# A helical minibinder against PTS sugar transporter subunit IIA

A histidine on a β-strand marks this site on the bacterial PTS sugar transporter subunit IIA. Around it lie an arginine, loops bearing isoleucines, and a helix that mixes nonpolar side chains with basic ones.

Target sequence: MKIADYLSESLIISDLACSDKNTVLKKFSDCVSQKFPKIPVDEVFTILKDREDLGSTGIGDGIAIPHGKTKKIDTLIVAFARSHEGISFDAIDDQPVKFFFLLLAPEDSASLHLKALAKISRMLKDPKFRERLADAKDATELFQLIQEKDDQV

The starting binder, 64 residues in four helices: MSKEEQKILEQFLEFLATNYEPFMELFEKADDEEAFIEVVIKFAEKNPKEFEEMFEQFLKRYNQ

This is the structural model for those sequences.
Amino acid sequence: MKIADYLSESLIISDLACSDKNTVLKKFSDCVSQKFPKIPVDEVFTILKDREDLGSTGIGDGIAIPHGKTKKIDTLIVAFARSHEGISFDAIDDQPVKFFFLLLAPEDSASLHLKALAKISRMLKDPKFRERLADAKDATELFQLIQEKDDQV
Amino acid sequence: MSKEEQKILEQFLEFLATNYEPFMELFEKADDEEAFIEVVIKFAEKNPKEFEEMFEQFLKRYNQ
Repeated sequence: MKIADYLSESLIISDLACSDKNTVLKKFSDCVSQKFPKIPVDEVFTILKDREDLGSTGIGDGIAIPHGKTKKIDTLIVAFARSHEGISFDAIDDQPVKFFFLLLAPEDSASLHLKALAKISRMLKDPKFRERLADAKDATELFQLIQEKDDQV
Repeated sequence: MSKEEQKILEQFLEFLATNYEPFMELFEKADDEEAFIEVVIKFAEKNPKEFEEMFEQFLKRYNQ
């Protein structure tokens, strides 16, 4: 599976400057709905919020993977955001989150959902890769780094 | 299985996919939910103490 096939520069927020979880989910919702207008922004936010309320998607090491399912898509949607300072996200290790991957999956493709979560987690658990993401200049460089790592794992 | 049990199972599989490196690789190769469950069962049979510890960590975070 290639995560970068579902990502583009327009789905990358290279400098996420906000202070709380709900604002993060809202910014992702705006980004996704602008690219995919079939899904209203409030619906994307509700999907992400409902999943987040079951237990934070902050998996530790500065990483979160906000995610959910919808019947309105027939393939994966992936987005990415970086926070230079980190954002409080109730992560499992109680540390700020600097790297966010958003994942929306078709509701009838449960296997794609878990495979994508596993792949994203493997990519981001590499501390050298996270260091390169932190040092990237812009969305173009972030996208190139994600493509390169995606090919290696 | 009840709807509540199915929801718990899904959340547990997500927890494994994002928090335990051995499952990350194995889940990328699995093609359906039954294959994911088989991977977990085989791990639990070989590693009962580690599995119990992982499940306890999951339960501490579930529905917080």

Binder helix 1 runs past the target's Arg51, His67 and Leu114, while helices 2 and 3 meet the target helix spanning Ala110 to Lys125. The binder's tail lies by the target's Leu54. All structures here are computed, and every effect on binding is a prediction rather than a measurement.

## Helix 1 and the tail

The first mutant combines Glu10 to Phe in helix 1 with Asn63 to Lys in the tail, and is predicted to bind more tightly than the starting design. Glu10 forms a salt bridge with the target's Lys69; the phenyl ring instead lies against Lys69, Ala110, His113 and Leu114. Lys63 keeps a backbone hydrogen bond to the target's Leu54 and adds packing there. Binder Tyr62 takes over from Gln11 in hydrogen bonding to the target's Arg51. Covering nonpolar surface plausibly helps, though the credit cannot be divided. Both mutations carry forward in the current lead.

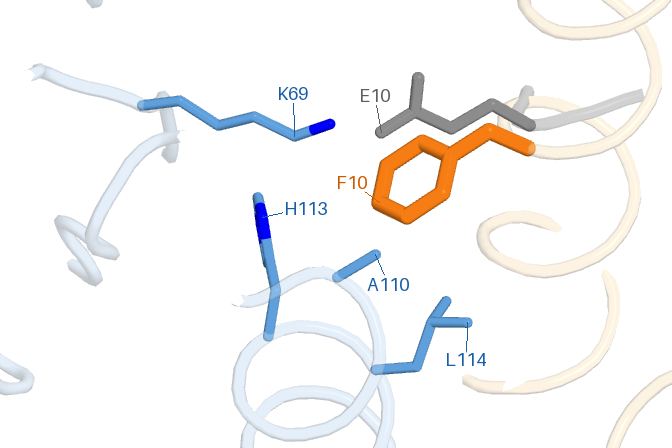
Glu10 to Phe, with the old side chain gray, the new one orange, and target Lys69, Ala110, His113 and Leu114 blue. The close-ups each come from a single predicted structure, whose polar contacts are dashed; the text goes by what most predictions agree on, which may be fewer bonds.

For Asn19 to His, further along helix 1, the predicted consequence is a gain in binding. Asparagine only grazes the target's Ile59 and Ile92, whereas histidine rests against both, probably because its flat ring offers them a broader surface. His19 joins the current lead.

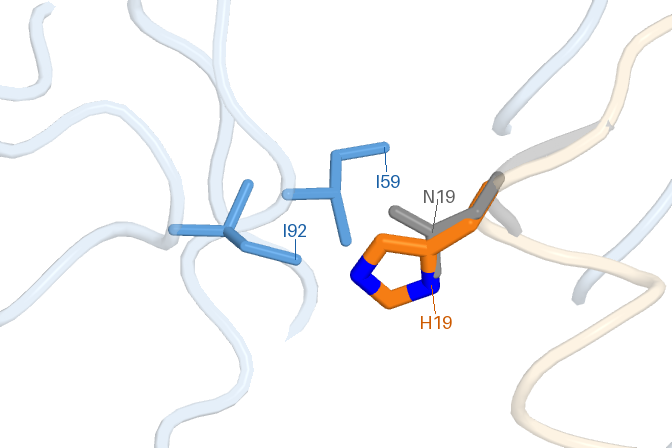
Asn19 to His beside target Ile59 and Ile92.

## Helix 2 and the neighbouring aromatics

If Phe15 to Ile and Phe27 to Glu are applied together, binding is expected to fall sharply. Phe15, in helix 1, makes no lasting target contact, and Phe27, in helix 2, only brushes the target's Lys115 and Ala118. The mutant cannot be placed reliably on the target. These rings may support the binder's own fold, but the contacts cannot settle that.

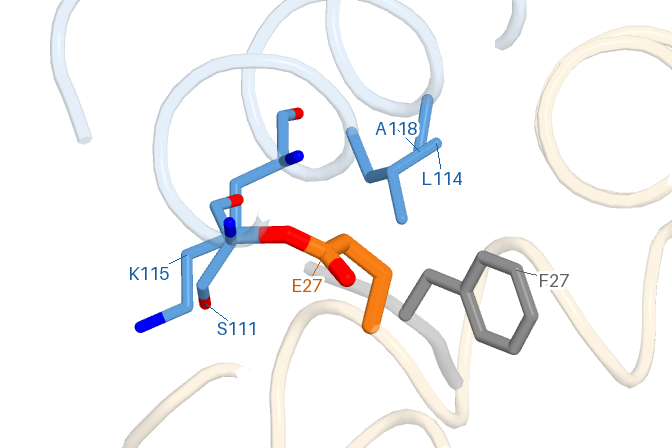
Phe27 to Glu near target Ser111, Leu114, Lys115 and Ala118.

With Glu25 to Tyr in helix 2 and Tyr62 to Trp in the tail, predicted binding heads steeply downward. Tyr25 still leans on the target's Arg122 but has no charge for the salt bridge. Trp62 gives up both packing and hydrogen bonding with the target's Arg51 and merely skims Leu54. Each arginine loses a polar partner, and either loss could matter.

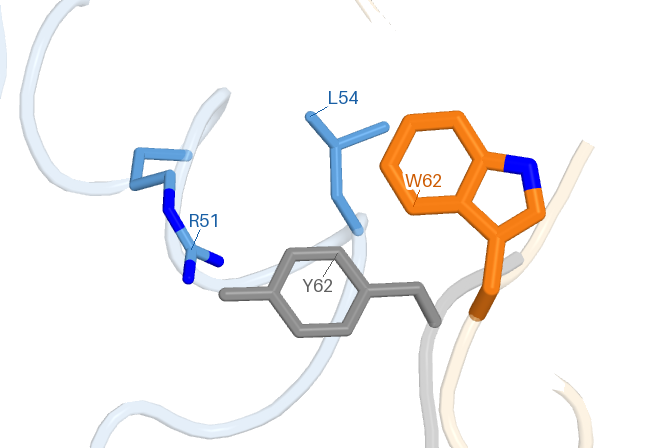
Tyr62 to Trp with target Arg51 and Leu54.

The helix 1 mutant carrying Phe10 to Leu and Leu13 to His is predicted to bind far less tightly than the current lead. Leu10 reaches only the target's Leu114, letting go of Lys69, Ala110 and His113. His13 still meets Leu114, but puts a polar ring against a hydrocarbon side chain. Together they probably cover this patch less well.

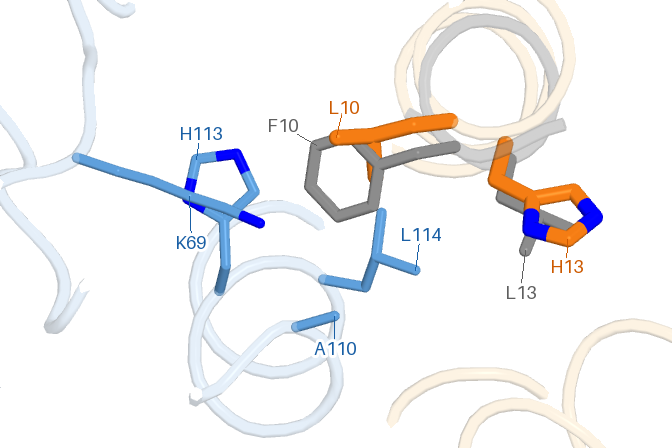
Phe10 to Leu and Leu13 to His against target Lys69, Ala110, His113 and Leu114.

Pairing Glu25 to Trp with Glu28 to Met brings a large computed loss in complex formation. In the current lead, both helix 2 glutamates form salt bridges with the target's Arg122, and this mutant removes both charges while adding a bulky ring. No trustworthy bound arrangement emerges, so neither mutation can be singled out.

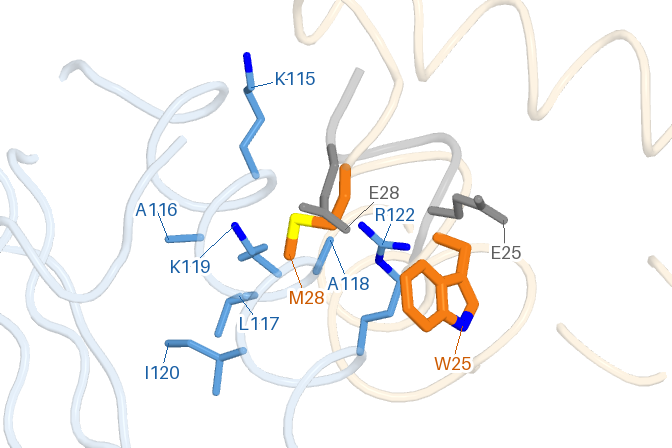
Glu25 to Trp and Glu28 to Met, overlaid on the earlier design's pose, near target Ala118, Lys119 and Arg122.

## The binder's loops

If Phe15 goes to Tyr and Lys63 to Glu, modelled binding drops a long way. Position 15 stays off the target with either ring. Glu63 loses the backbone hydrogen bond and packing at the target's Leu54, while binder Glu14 and His19 lose their packing on target His67 and Ile92, respectively. The charge reversal may displace the tail, although the added hydroxyl could also disturb helix 1.

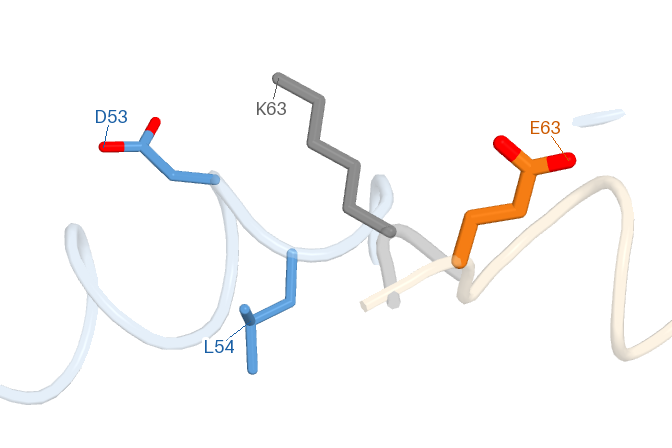
Lys63 to Glu beside target Asp53 and Leu54.

Asp31 to Asn, in the loop after helix 2, together with Glu45 to Lys in helix 3, leaves predicted binding about level. The neutral amide gives up a salt bridge with the target's Lys115, and position 45 has no persistent contact either way. That bridge appears dispensable, perhaps because water competes for it. The current lead is unchanged.

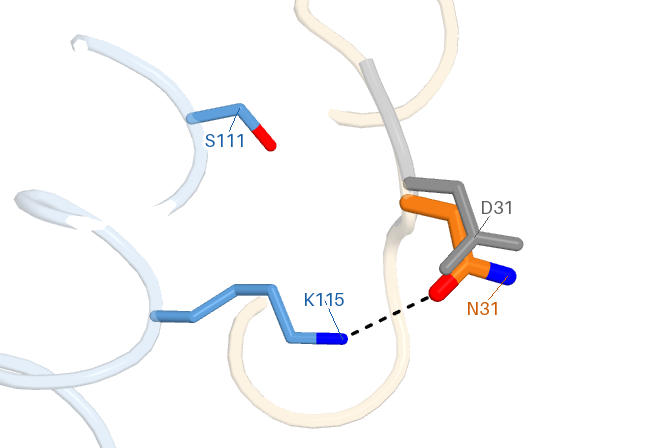
Asp31 to Asn near target Ser111 and Lys115.

## The central contact surface

The mutant with Thr18 to Trp and Met24 to Ile is expected to bind much more weakly than the current lead. Thr18, in helix 1, sits against the target's Leu117, and Met24, in helix 2, lies along its Ser121, Arg122 and Lys125. The mutant's placement is uncertain, so crowding by the indole and a poor fit of the branched isoleucine remain conjectures.

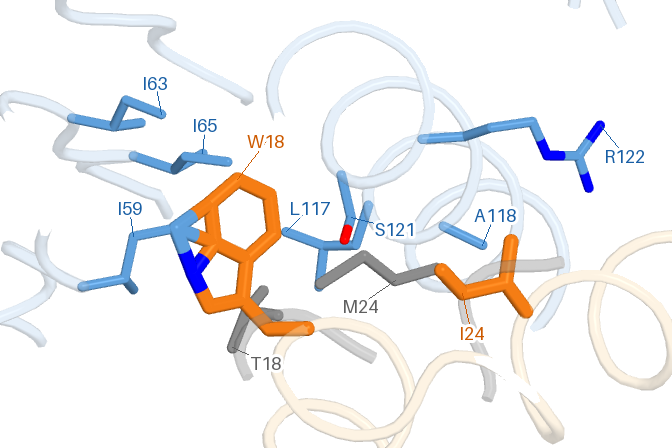
Thr18 to Trp and Met24 to Ile among target Ile59, Ile65, Leu117, Ser121 and Arg122.

Returning His19 to Asn while changing Phe36 to His in helix 3 gives a predicted loss. Asn19 again scarcely reaches the target's Ile59 and Ile92. His36 keeps contact with target Ser111 and Leu114 but releases Lys115. The reversal undoes an earlier gain and might explain the result alone, leaving the effect of His36 unclear.

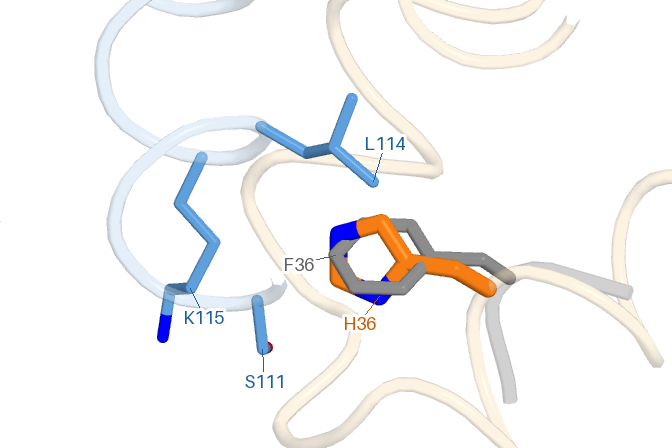
Phe36 to His against target Ser111, Leu114 and Lys115.

If Glu14 to Lys is applied by itself, binding is predicted to go down steeply. This helix 1 glutamate forms a salt bridge with the target's Arg51, hydrogen bonds to His67, and lies against His67 and Leu117. With lysine there is no dependable model of the complex. The likely cause is a positive charge facing the arginine where a carboxylate had satisfied both polar partners.

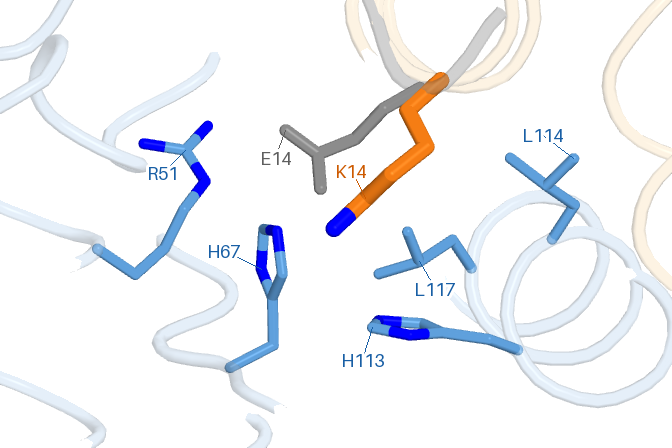
Glu14 to Lys, overlaid on the earlier design's pose, with target Arg51, His67, His113 and Leu117.

For Leu13 to Met with Phe27 to Gly, the computed direction is strongly downward. Met13 still touches the target's Leu114, and position 27 remains marginal to the interface. Binder Ala30 loses its backbone hydrogen bond to target Lys115, but other polar contacts appear, so the contacts explain little. Glycine may destabilize helix 2, since it removes the ring and frees the backbone.

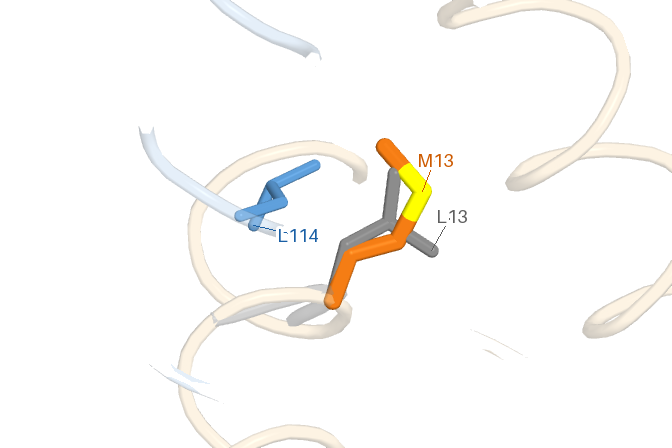
Leu13 to Met beside target Leu114.

The mutant combining Glu28 to Asp in helix 2 with Asp32 to Glu in the following loop is predicted to bind far less tightly. Asp28 preserves the salt bridge to the target's Arg122 and the contact with Lys119, but no longer reaches Ala118. Position 32 only skims target Ser111 in either form. Both charges are conserved, which suggests that side-chain length or aspartate's poorer fit to a helix is involved.

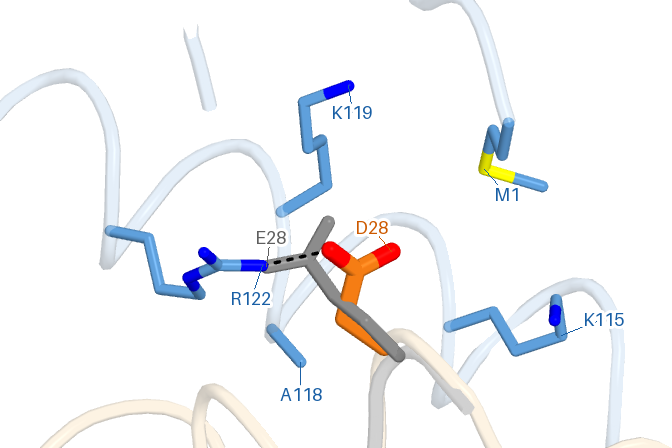
Glu28 to Asp with target Lys115, Ala118, Lys119 and Arg122.

Phe36 to Glu with Tyr62 to Leu carries a heavy predicted loss. Phe36 normally covers the target's Ser111, Leu114 and Lys115, while Tyr62 hydrogen bonds to its Arg51. The mutant finds no convincing position on the target. A carboxylate is probably a poor neighbour for Leu114, and a leucine side chain cannot supply the hydrogen bond.

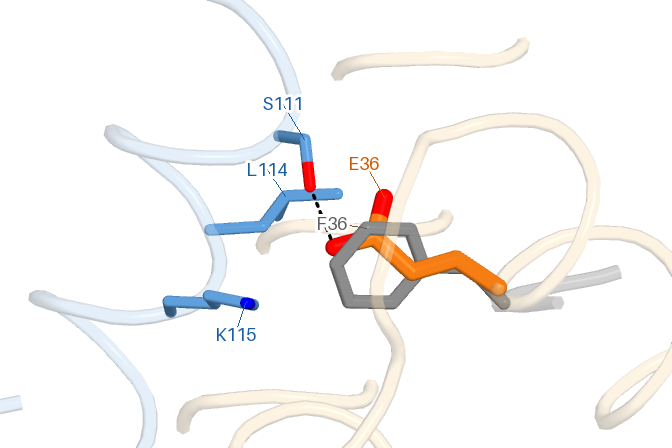
Phe36 to Glu near target Ser111, Leu114 and Lys115.

## The target's isoleucine loops

If His19 is changed to Trp, modelled binding goes down. The indole retains the target's Ile92 but loses Ile59, and the backbone bond from binder Ala30 to target Lys115 also disappears. Of the three side chains tried here, only histidine settles against both isoleucines, so fit seems to count for more than sheer nonpolar area.

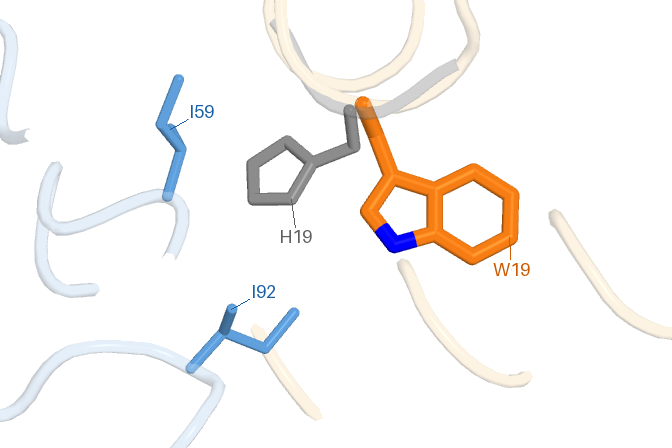
His19 to Trp beside target Ile59 and Ile92.

## Around the target's arginines

Glu25 to Arg and Phe27 to Tyr, both in helix 2, send predicted binding sharply downward. Arg25 hardly meets the target's Arg122, as one would expect when a salt bridge gives way to like charges. Tyr27 gains contact with target Ala118, while binder Glu28 loses its packing on Ala118 and Lys119. Repulsion is a plausible cause, though the tyrosine may contribute.

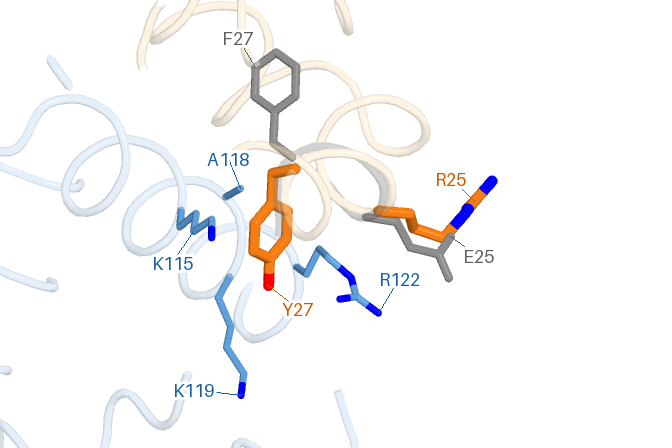
Phe27 to Tyr and Glu25 to Arg with target Lys115, Ala118, Lys119 and Arg122.

The mutant with Glu4 to Lys and Glu28 to Met is expected to bind more tightly than the current lead. Met28 forfeits a salt bridge but lies along the target's Ala118, Lys119 and Arg122 and reaches Val153. Methionine probably suits the hydrocarbon stems of those basic residues, and here, unlike in the earlier Met28 mutant, binder Glu25 remains to pair with Arg122. Position 4, early in helix 1, has no stable target contact, although an indirect effect is possible. Both mutations enter the current lead.

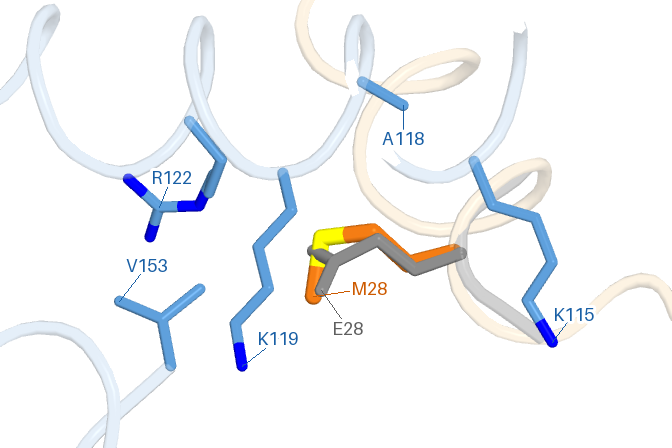
Glu28 to Met among target Lys115, Ala118, Lys119, Arg122 and Val153.

For Phe43 to Leu with Tyr62 to Phe, the predicted consequence is a large loss. Phe62 still rests on the target's Arg51 but lacks the hydroxyl, and the hydrogen bond goes. Position 43, in helix 3, stays off the target. The missing bond is the visible change, though altered packing within the binder could share the blame.

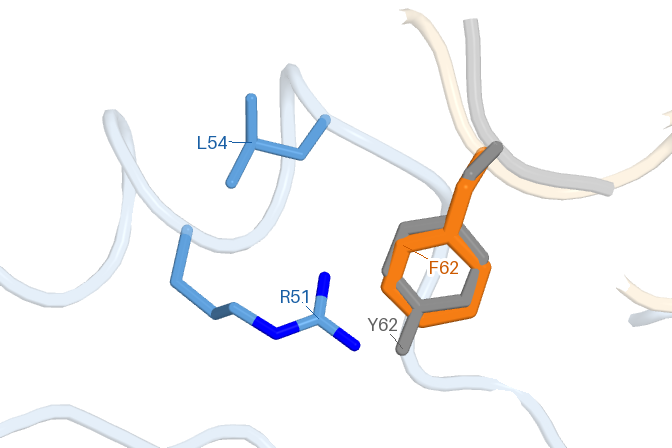
Tyr62 to Phe with target Arg51 and Leu54.

## The interface as a whole

The best design carries Glu4 to Lys, Glu10 to Phe, Asn19 to His, Glu28 to Met and Asn63 to Lys, and is predicted to bind far better than the start.

Its sequence: MSKKEQKILFQFLEFLATHYEPFMELFMKADDEEAFIEVVIKFAEKNPKEFEEMFEQFLKRYKQ

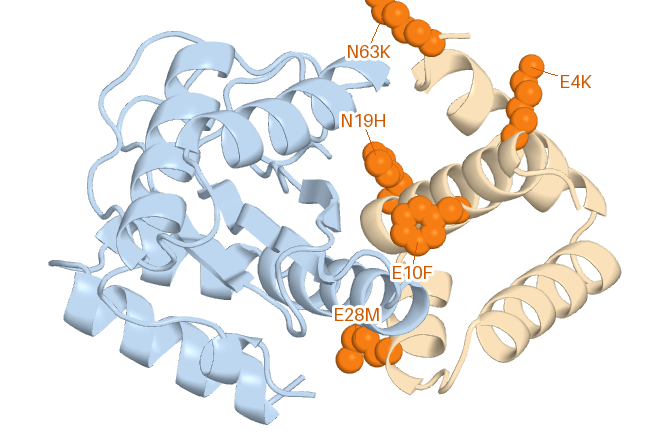
The whole final complex, with the target pale blue, the binder pale orange, and side chains that differ from the start as orange spheres.

The predictions favor nonpolar coverage of the target helix, held by a few specific polar pairs. On the binder, that means Phe10, Leu13 and Phe36 around the target's Leu114, with long, flexible methionines at 24 and 28 beside its Arg122. Single mutations give the clearest support to an acid at 14, facing target Arg51 and His67, and a compact ring at 19, spanning target Ile59 and Ile92. Paired mutations suggest keeping Glu25 for the target's Arg122, Tyr62 for its Arg51, and Lys63 against its Leu54.

The models disfavor positive charge opposite either arginine, and tryptophan at 19. Less certainly, they argue against bulk at 18, shorter side chains at 10 and 28, and charge at 36. Binder Phe15, Phe27 and Phe43 are also best left in place: they make little or no contact with the target, yet every mutant that alters one is predicted to bind much more weakly.